# Fitting a helical minibinder to an alphaproteobacterial regulator

The target, a predicted transcriptional regulator from Alphaproteobacteria: MTTTHTASANTLQDQAGNAAALLKIMANHRRLVVLSELACFGERSVSELEAISGLSQSALSQHLAKMRQHGIVATCRSAQTIYYSLASHEARILLDVLCRLYEQRAETVVASEAGSALAG

The starting 76-residue minibinder: SSSSSSEAAEIVKEFFKTIQDIFKDLLEEIRKTVKGDEPFEVIIDKVARLIDRAGKRIERALKRAVKALEELEKSS

Modelled complex:
Amino acid sequence: MTTTHTASANTLQDQAGNAAALLKIMANHRRLVVLSELACFGERSVSELEAISGLSQSALSQHLAKMRQHGIVATCRSAQTIYYSLASHEARILLDVLCRLYEQRAETVVASEAGSALAG
Amino acid sequence: SSSSSSEAAEIVKEFFKTIQDIFKDLLEEIRKTVKGDEPFEVIIDKVARLIDRAGKRIERALKRAVKALEELEKSS
């Protein structure tokens, strides 16, 4: 009873609907700040994201939960710390373009670590 | 292989080409936006709007492709 064209339409809806939903979630100023940090500098703890974004813990938690629910970020536990990272290939492609905004900041962090020879 | 099956495959192919073009355009617009001298917060707002528009373009392209496949089903 089901036709081949209906099955193709359902497959398109699943795949493209996921892409549109991804962009809808990413189309938010505060989420983009968090996401671009993850894309450009890798895994971050919640406290690092608080410091970088300037968001309260509760506001950040709400954004992270929404992004995790939609598969945009994932968590990894290392010892007693939870780290967030990007989990979406499409999101990473888009967010990597934003790394130019952090170019001077990334150079400053690398130079500071190398110059001070910090242990941590 | 029927003409109807070949037409469905062409609709799917054109849809994914359209999606690729939408992402390509989005990436280029983001690149242009981040090269500007505007404050960080202004650039992020602009990028959010670009992403929102691209998402809507994808939704519209999807609706057209699904409708075309459904119309092909009705005529076969």

The site is mostly helical and nonpolar. The binder's two helices run from the target's N-terminal stretch around Leu12 and Ala16, past Leu23, Ala27 and His29, to a helix carrying Leu94, Val97 and Leu101. All structures here are computed, and each outcome reflects a prediction about the interface rather than a measured affinity.

Each variant is compared with the working design, the best so far. Substitutions are always in the binder, and three-letter names refer to the target unless marked otherwise.

## The Leu23 patch and the N-terminal stretch

The first variant changes isoleucine 43 to leucine, isoleucine 51 to threonine and leucine 62 to valine. Originally, position 43 touches Leu101, 51 sits among Leu23, Met26, Ala27 and Leu32, and 62 covers Leu12, Gln13 and Ala16. Predicted affinity falls sharply. Threonine loses Leu32 and valine loses Leu12, so the shorter side chains probably leave nonpolar surface uncovered.

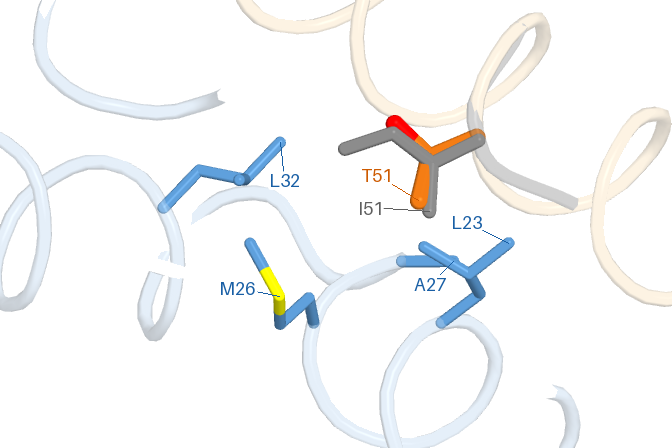
Isoleucine 51 (gray) to threonine (orange), with target Leu23, Met26, Ala27 and Leu32 in blue. Throughout, dashed lines are the polar contacts of just the one model drawn; some don't hold up in repeat predictions, and the text doesn't count them.

Next come alanine 8 to valine, glycine 55 to alanine and isoleucine 58 to methionine. The first two positions only graze the target, while 58 rests on Ala20. Predicted affinity is essentially unchanged, and the substitutions are dropped. Valine reaches His5, alanine meets Leu23, and methionine shifts to Ala19 and Leu23, showing that added contact need not pay.

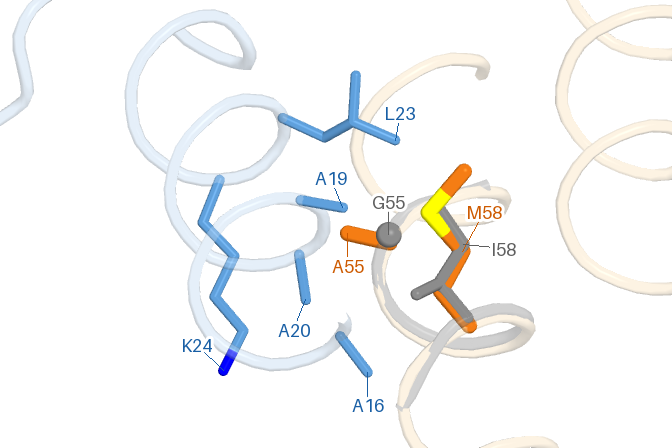
Isoleucine 58 to methionine and glycine 55 to alanine, near target Ala19, Ala20 and Leu23.

Valine 47 to serine alters a residue lying against Leu32 and Leu98, while alanine 65 to leucine and serine 76 to histidine alter marginal contacts. The modelled interface deteriorates. Serine hardly reaches either leucine, a plausible cost, and the other two find no steady partner.

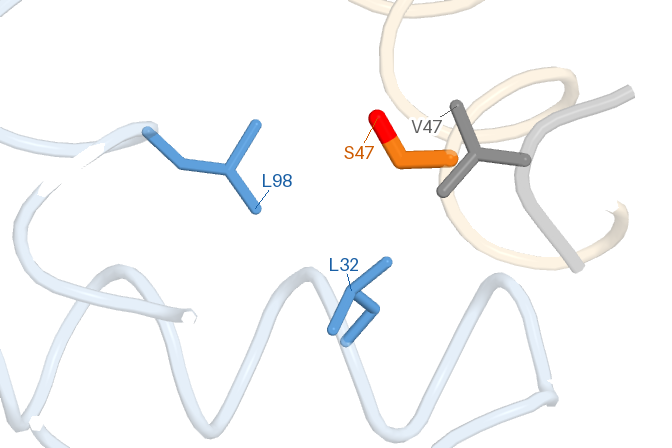
Valine 47 to serine, beside target Leu32 and Leu98.

Another variant combines lysine 35 to aspartate, glutamate 59 to tryptophan, leucine 69 to glutamine and glutamate 73 to serine. Position 35 starts free, 59 pairs with Lys24, 69 covers Ser8 and Ala9, and 73 hydrogen-bonds to Thr3 and Thr6. Predicted affinity holds about level, so the working design stays. Those contacts largely vanish, while aspartate forms a salt bridge with Arg100. Either they matter little or the new bridge compensates.

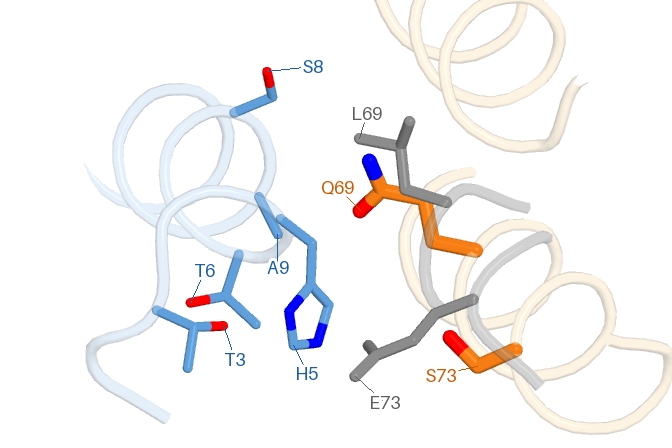
Leucine 69 to glutamine and glutamate 73 to serine, near target Thr3, Thr6, Ser8 and Ala9.

## Around Ala27 and His29

Alanine 48 to leucine and aspartate 52 to arginine, both facing Ala27, come with glutamate 73 to serine near Thr3 and Thr6. This is a much poorer predicted binder. Leucine spreads onto Asn28, His29 and Leu32, and arginine bonds to the Ala27 backbone, but binder Glu41 and Asp45 lose their hydrogen bonds to His29. The added bulk may displace that histidine.

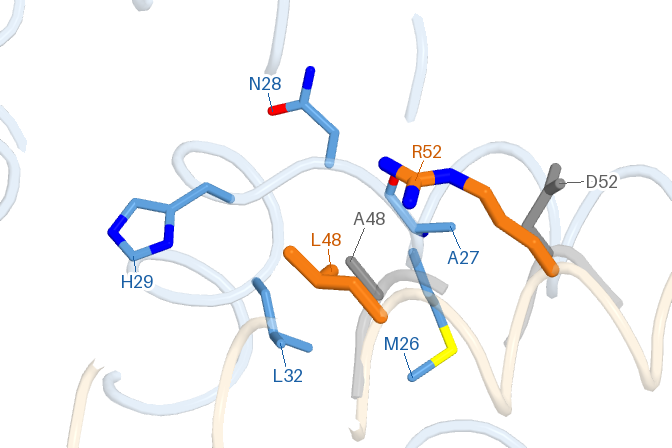
Alanine 48 to leucine and aspartate 52 to arginine, against target Ala27, Asn28 and His29.

Leucine 27 to serine accompanies phenylalanine 40 to leucine, glutamate 41 to glutamine and isoleucine 43 to methionine. Position 27 covers Ile93 and Leu94, 41 bonds to His29, and 40 and 43 share Leu101. The modelled interface deteriorates badly. Glutamine keeps the bond, but serine makes only glancing contact and position 40 trades Tyr102 for Arg105, suggesting that lost hydrophobic packing is responsible.

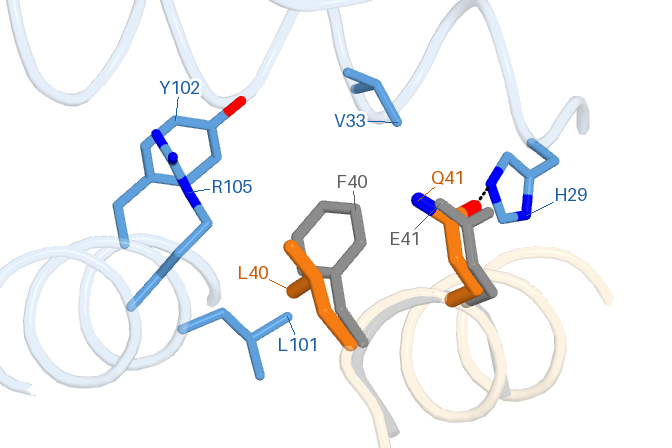
Phenylalanine 40 to leucine and glutamate 41 to glutamine, near target His29, Tyr102 and Arg105.

The next substitutions are leucine 26 to glutamine at Leu94, isoleucine 51 to leucine in the Leu23 patch, and glutamate 59 to tyrosine at Lys24. Predicted affinity falls steeply. Glutamine only brushes Leu94, leucine misses Leu23, and tyrosine has no steady contact. Thinner coverage of the target's leucines is a likely cause.

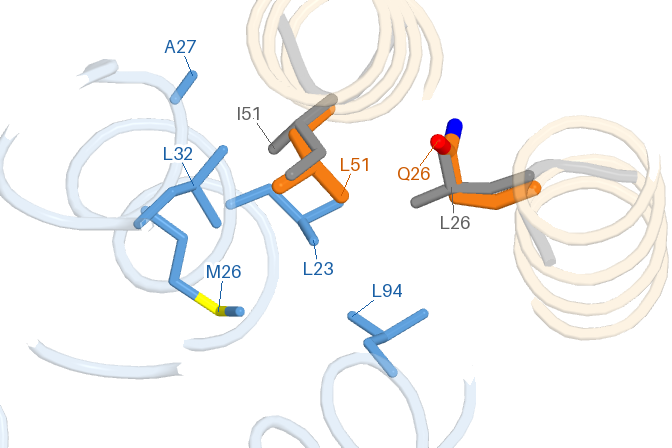
Isoleucine 51 to leucine and leucine 26 to glutamine, near target Leu23, Leu32 and Leu94.

Glutamate 41 to phenylalanine and glutamate 73 to glutamine replace hydrogen-bond partners of His29 and the N-terminal threonines, while glycine 55 to glutamine adds a side chain near Ala20. The result is a poorer predicted binder. Position 55 gains packing and 73 keeps its Thr6 bond, but His29 loses its bonds to binder positions 41 and 45, which may outweigh the gain.

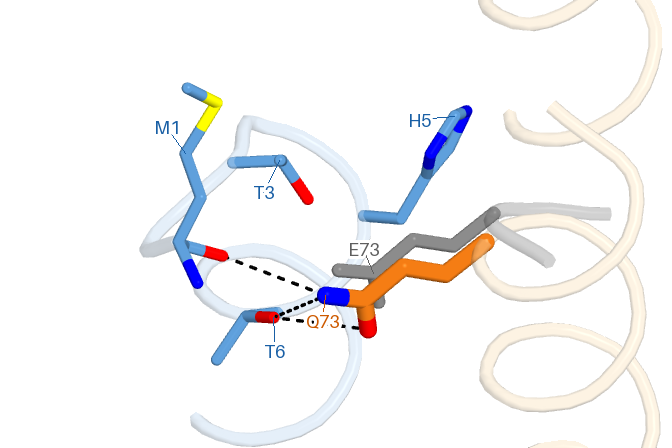
Glutamate 73 to glutamine, beside target Thr3, His5 and Thr6.

Alanine 48 to isoleucine, at Ala27, comes with leucine 69 to methionine, at Ser8 and Ala9, and lysine 35 to glutamate, at a free position. Predicted affinity falls. Isoleucine adds Asn28, His29 and Leu32, but binder Glu41 and Ile44 lose packing there, and methionine gives up Ala9. The larger residue at 48 seems to compete with its neighbours.

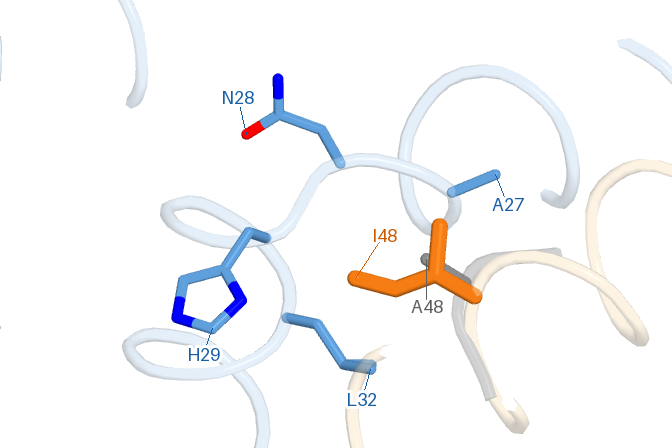
Alanine 48 to isoleucine, against target Ala27, Asn28, His29 and Leu32.

Alanine 48 to methionine is joined by leucine 26 to isoleucine, valine 34 to aspartate and serine 76 to alanine. Beforehand, 48 touches Ala27, 26 touches Leu94, 34 covers Leu98 and Leu101, and 76 grazes His5. The modelled interface deteriorates. Methionine reaches His29 and aspartate pairs with Arg105, but 34 loses Leu98, and binder Phe40 and Ile43 leave Leu101. The salt bridge apparently cannot repay that packing.

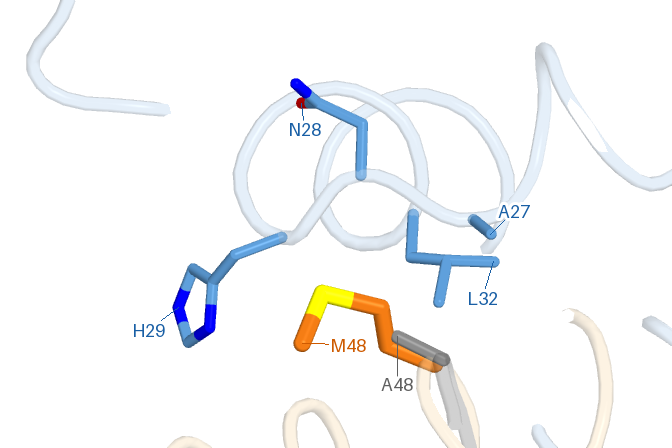
Alanine 48 to methionine, beside target Ala27, Asn28 and His29.

## From the flanks to the central patch

Phenylalanine 40 to valine, alanine 54 to glutamate and leucine 72 to phenylalanine follow. Position 40 lies on Leu101 and Tyr102, 54 skims Leu23, and 72 touches His5. Predicted affinity barely moves, and none is kept. Valine exchanges Leu101 for Arg105 and 72 loses contact, so these edges look tolerant.

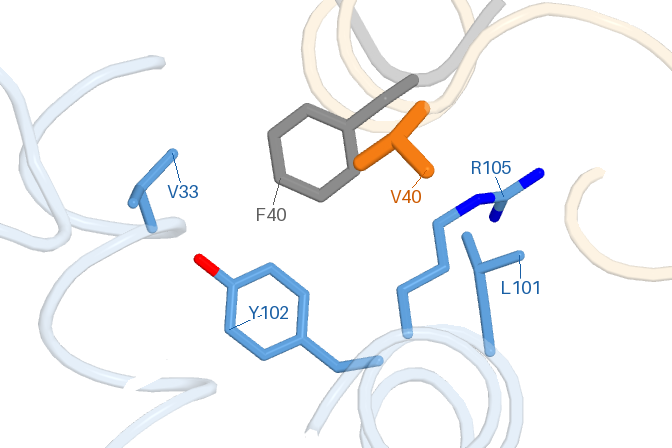
Phenylalanine 40 to valine, near target Leu101, Tyr102 and Arg105.

Valine 47 to isoleucine, at Leu32 and Leu98, comes with glutamate 59 to alanine, at Ala20 and Lys24, and leucine 62 to phenylalanine, at Leu12, Gln13 and Ala16. This gives a poorer predicted binder. Both enlarged residues keep their partners, while alanine loses the salt bridge. An earlier variant tolerates losing that bridge, so the contacts offer no clear explanation.

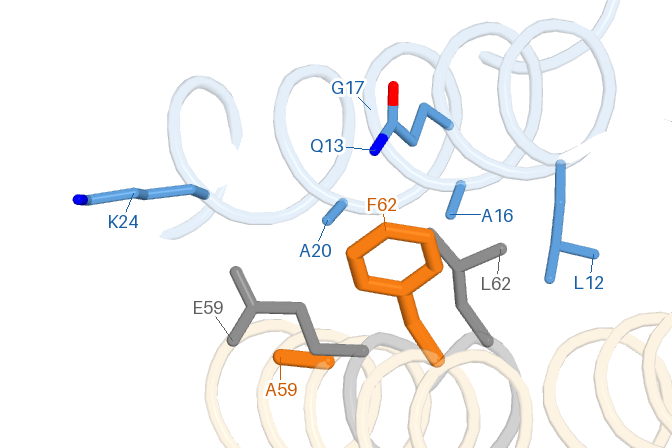
Leucine 62 to phenylalanine and glutamate 59 to alanine, along target Leu12, Ala16, Ala20 and Lys24.

Isoleucine 19 to methionine, phenylalanine 40 to arginine and isoleucine 51 to methionine arrive together. Position 19 lacks a steady partner, 40 covers Leu101 and Tyr102, and 51 occupies the Leu23 patch. The modelled interface improves, and this becomes the working design. Position 19 reaches Ala16, and arginine preserves its packing despite the nearby positive Arg105. Binder Met51 keeps the whole patch and adds Leu94. Its long, flexible chain plausibly helps by spanning target helices, though its contribution is not isolated.

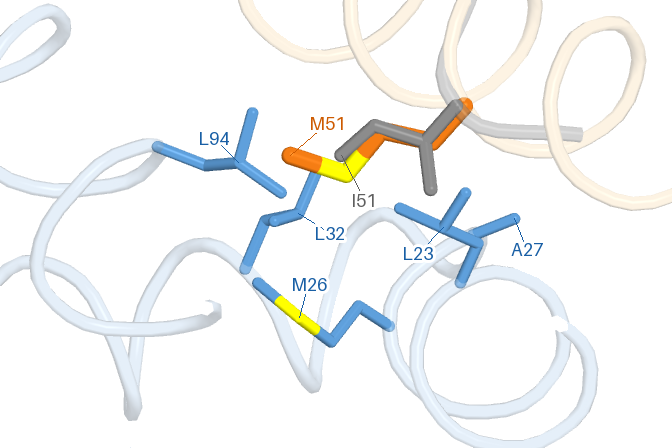
Isoleucine 51 to methionine, among target Leu23, Met26, Ala27, Leu32 and Leu94.

## The Leu94 helix and the Leu12 face

On this background come isoleucine 30 to histidine at Val97, arginine 40 to tyrosine at Leu101 and Tyr102, and valine 66 to glutamine at Gln13. Predicted affinity falls a long way. Histidine adds Leu98 as binder Val34 loses it, tyrosine packs against Arg105, and glutamine scarcely reaches Gln13. Placing polar histidine against a nonpolar surface may be the main cost.

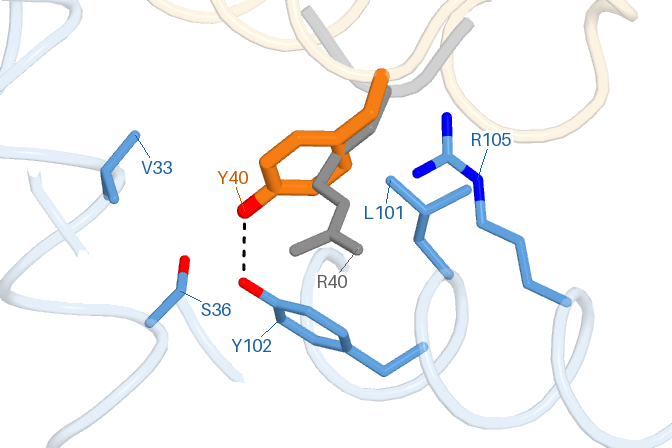
Arginine 40 to tyrosine, beside target Leu101, Tyr102 and Arg105.

Another variant takes leucine 26 to valine, arginine 31 to phenylalanine, isoleucine 43 to glutamine and alanine 54 to tyrosine. Position 26 now spans Leu23 and Leu94, 31 touches Val97, 43 touches Leu101, and 54 skims Leu23. It is a far poorer predicted binder. The aromatics gain nothing, while valine loses Leu23 and glutamine loses Leu101, probably weakening the hydrophobic face.

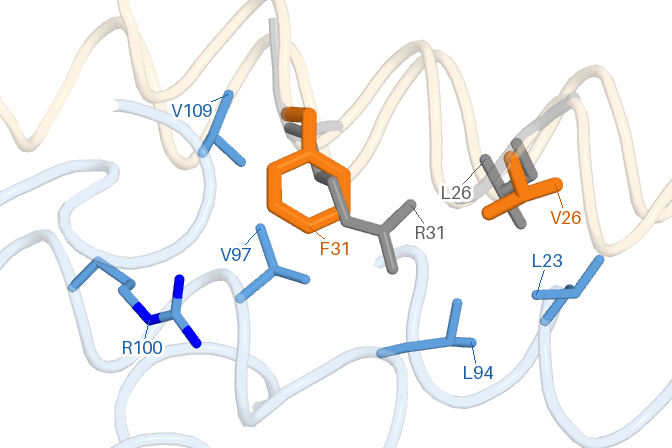
Leucine 26 to valine and arginine 31 to phenylalanine near target Leu23, Leu94 and Val97, with the old binder laid onto the new pose.

Phenylalanine 23 to aspartate, leucine 26 to phenylalanine and methionine 51 to phenylalanine all alter partners of Leu94, and isoleucine 30 to proline alters one of Val97. The modelled interface deteriorates severely. The binder cannot be placed reliably, so its new contacts are unknown. Buried charge, crowding and a helix-breaking proline are all possible causes.

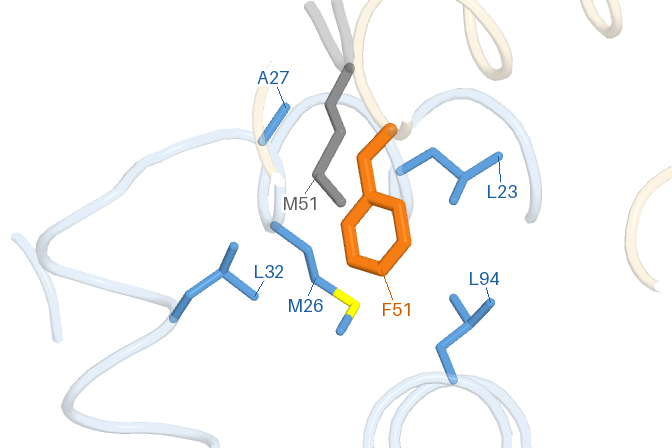
Methionine 51 to phenylalanine, with target Leu23, Met26, Leu32 and Leu94.

Alanine 8 to phenylalanine, at a free position, accompanies leucine 26 to isoleucine, at Leu23 and Leu94, and glutamate 59 to tyrosine, at Ala20. Predicted affinity falls. Phenylalanine finds His5 and Ser8, but tyrosine loses contact and isoleucine only brushes both leucines. Shape, as well as hydrophobicity, seems to matter at 26.

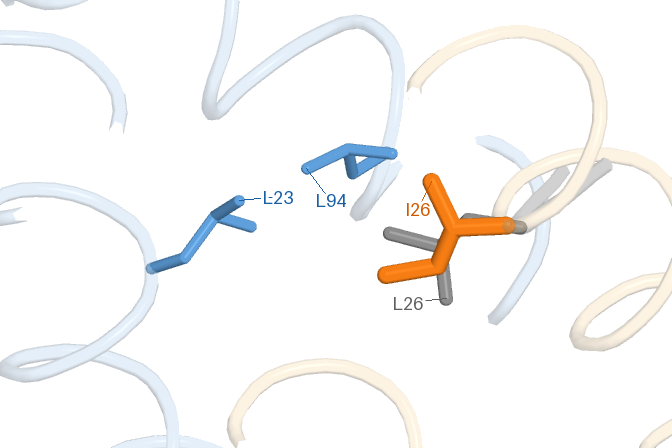
Leucine 26 to isoleucine, beside target Leu23 and Leu94.

Next are phenylalanine 16 to leucine at Leu12, leucine 27 to phenylalanine at Ile93 and Leu94, arginine 31 to proline at Val97, and glutamate 41 to glutamine at His29. The modelled interface deteriorates greatly. Positions 27 and 31 keep their partners, but 16 loses Leu12, 41 loses its hydrogen bond, and binder Phe23 leaves Ile93 and Leu94. Proline may distort the binder's first helix.

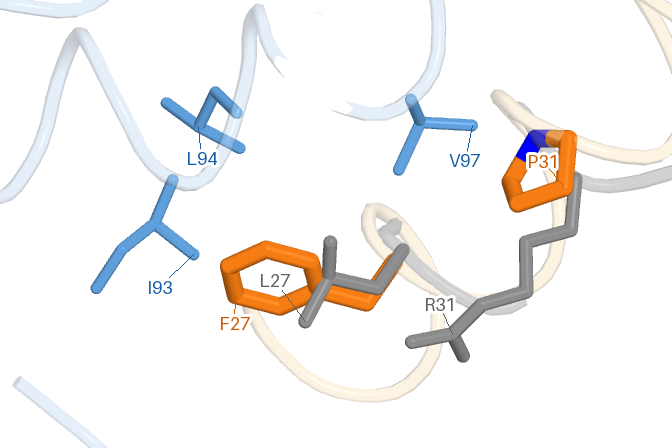
Leucine 27 to phenylalanine and arginine 31 to proline, against target Ile93, Leu94 and Val97.

Phenylalanine 16 to tyrosine at Leu12 comes with isoleucine 43 to valine at Leu101, glycine 55 to alanine near Ala20, and valine 66 to leucine at Gln13. Predicted affinity rises, and all four are kept. Tyrosine holds Leu12 and hydrogen-bonds to Gln15, valine retains Leu101, alanine meets Ala20 and Lys24, and leucine reaches Ala9. Binder Glu59 also regains its Lys24 salt bridge. Several modest gains in fit probably act together.

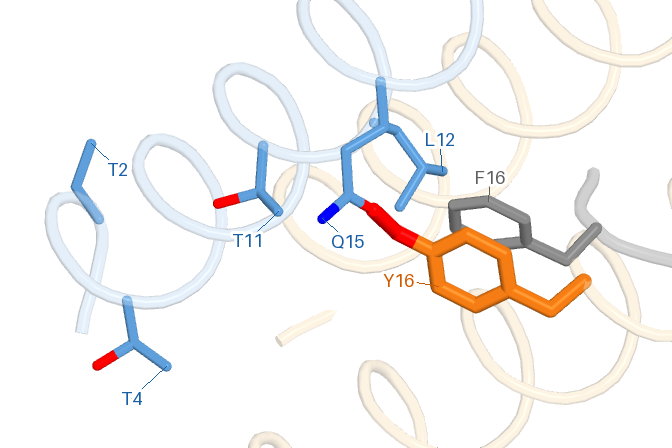
Phenylalanine 16 to tyrosine, beside target Leu12 and Gln15.

## The whole interface

The best design overall: SSSSSSEAAEIVKEFYKTMQDIFKDLLEEIRKTVKGDEPREVVIDKVARLMDRAAKRIERALKRALKALEELEKSS

It differs from the start at binder Tyr16, Met19, Arg40, Val43, Met51, Ala55 and Leu66, and is a better predicted binder with a confidently modelled interface.

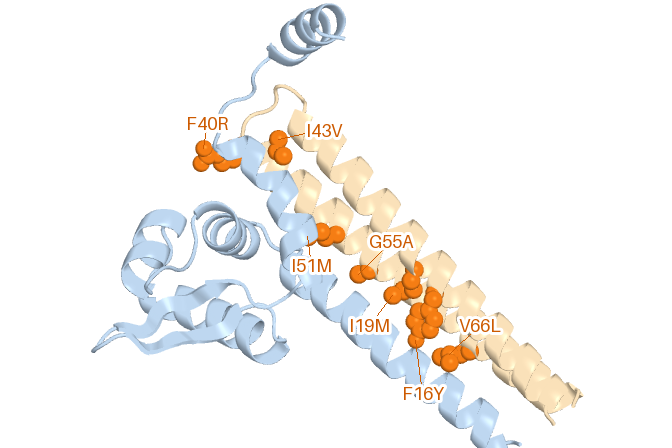
The final complex, with the target pale blue, the binder pale orange and side chains that differ from the start as orange spheres.

The predictions favor a continuous nonpolar face over target Leu23, Leu32 and the Leu94 helix, although grouped substitutions make each positional preference an inference. On the binder, that means leucine at 26 and 27, aliphatic residues at 30, 34, 43 and 47, and methionine at 51. They also favor alanine at 48 and 55, hydrogen-bonding partners for target His29, notably binder Asp45, and an aromatic at 16, where tyrosine can reach target Gln15. Binder position 40 and the C-terminal end appear more forgiving.

The predictions disfavor polar residues in the hydrophobic face, proline within the first helix, and bulk at 48, where a larger side chain gains contacts while other binder residues lose theirs.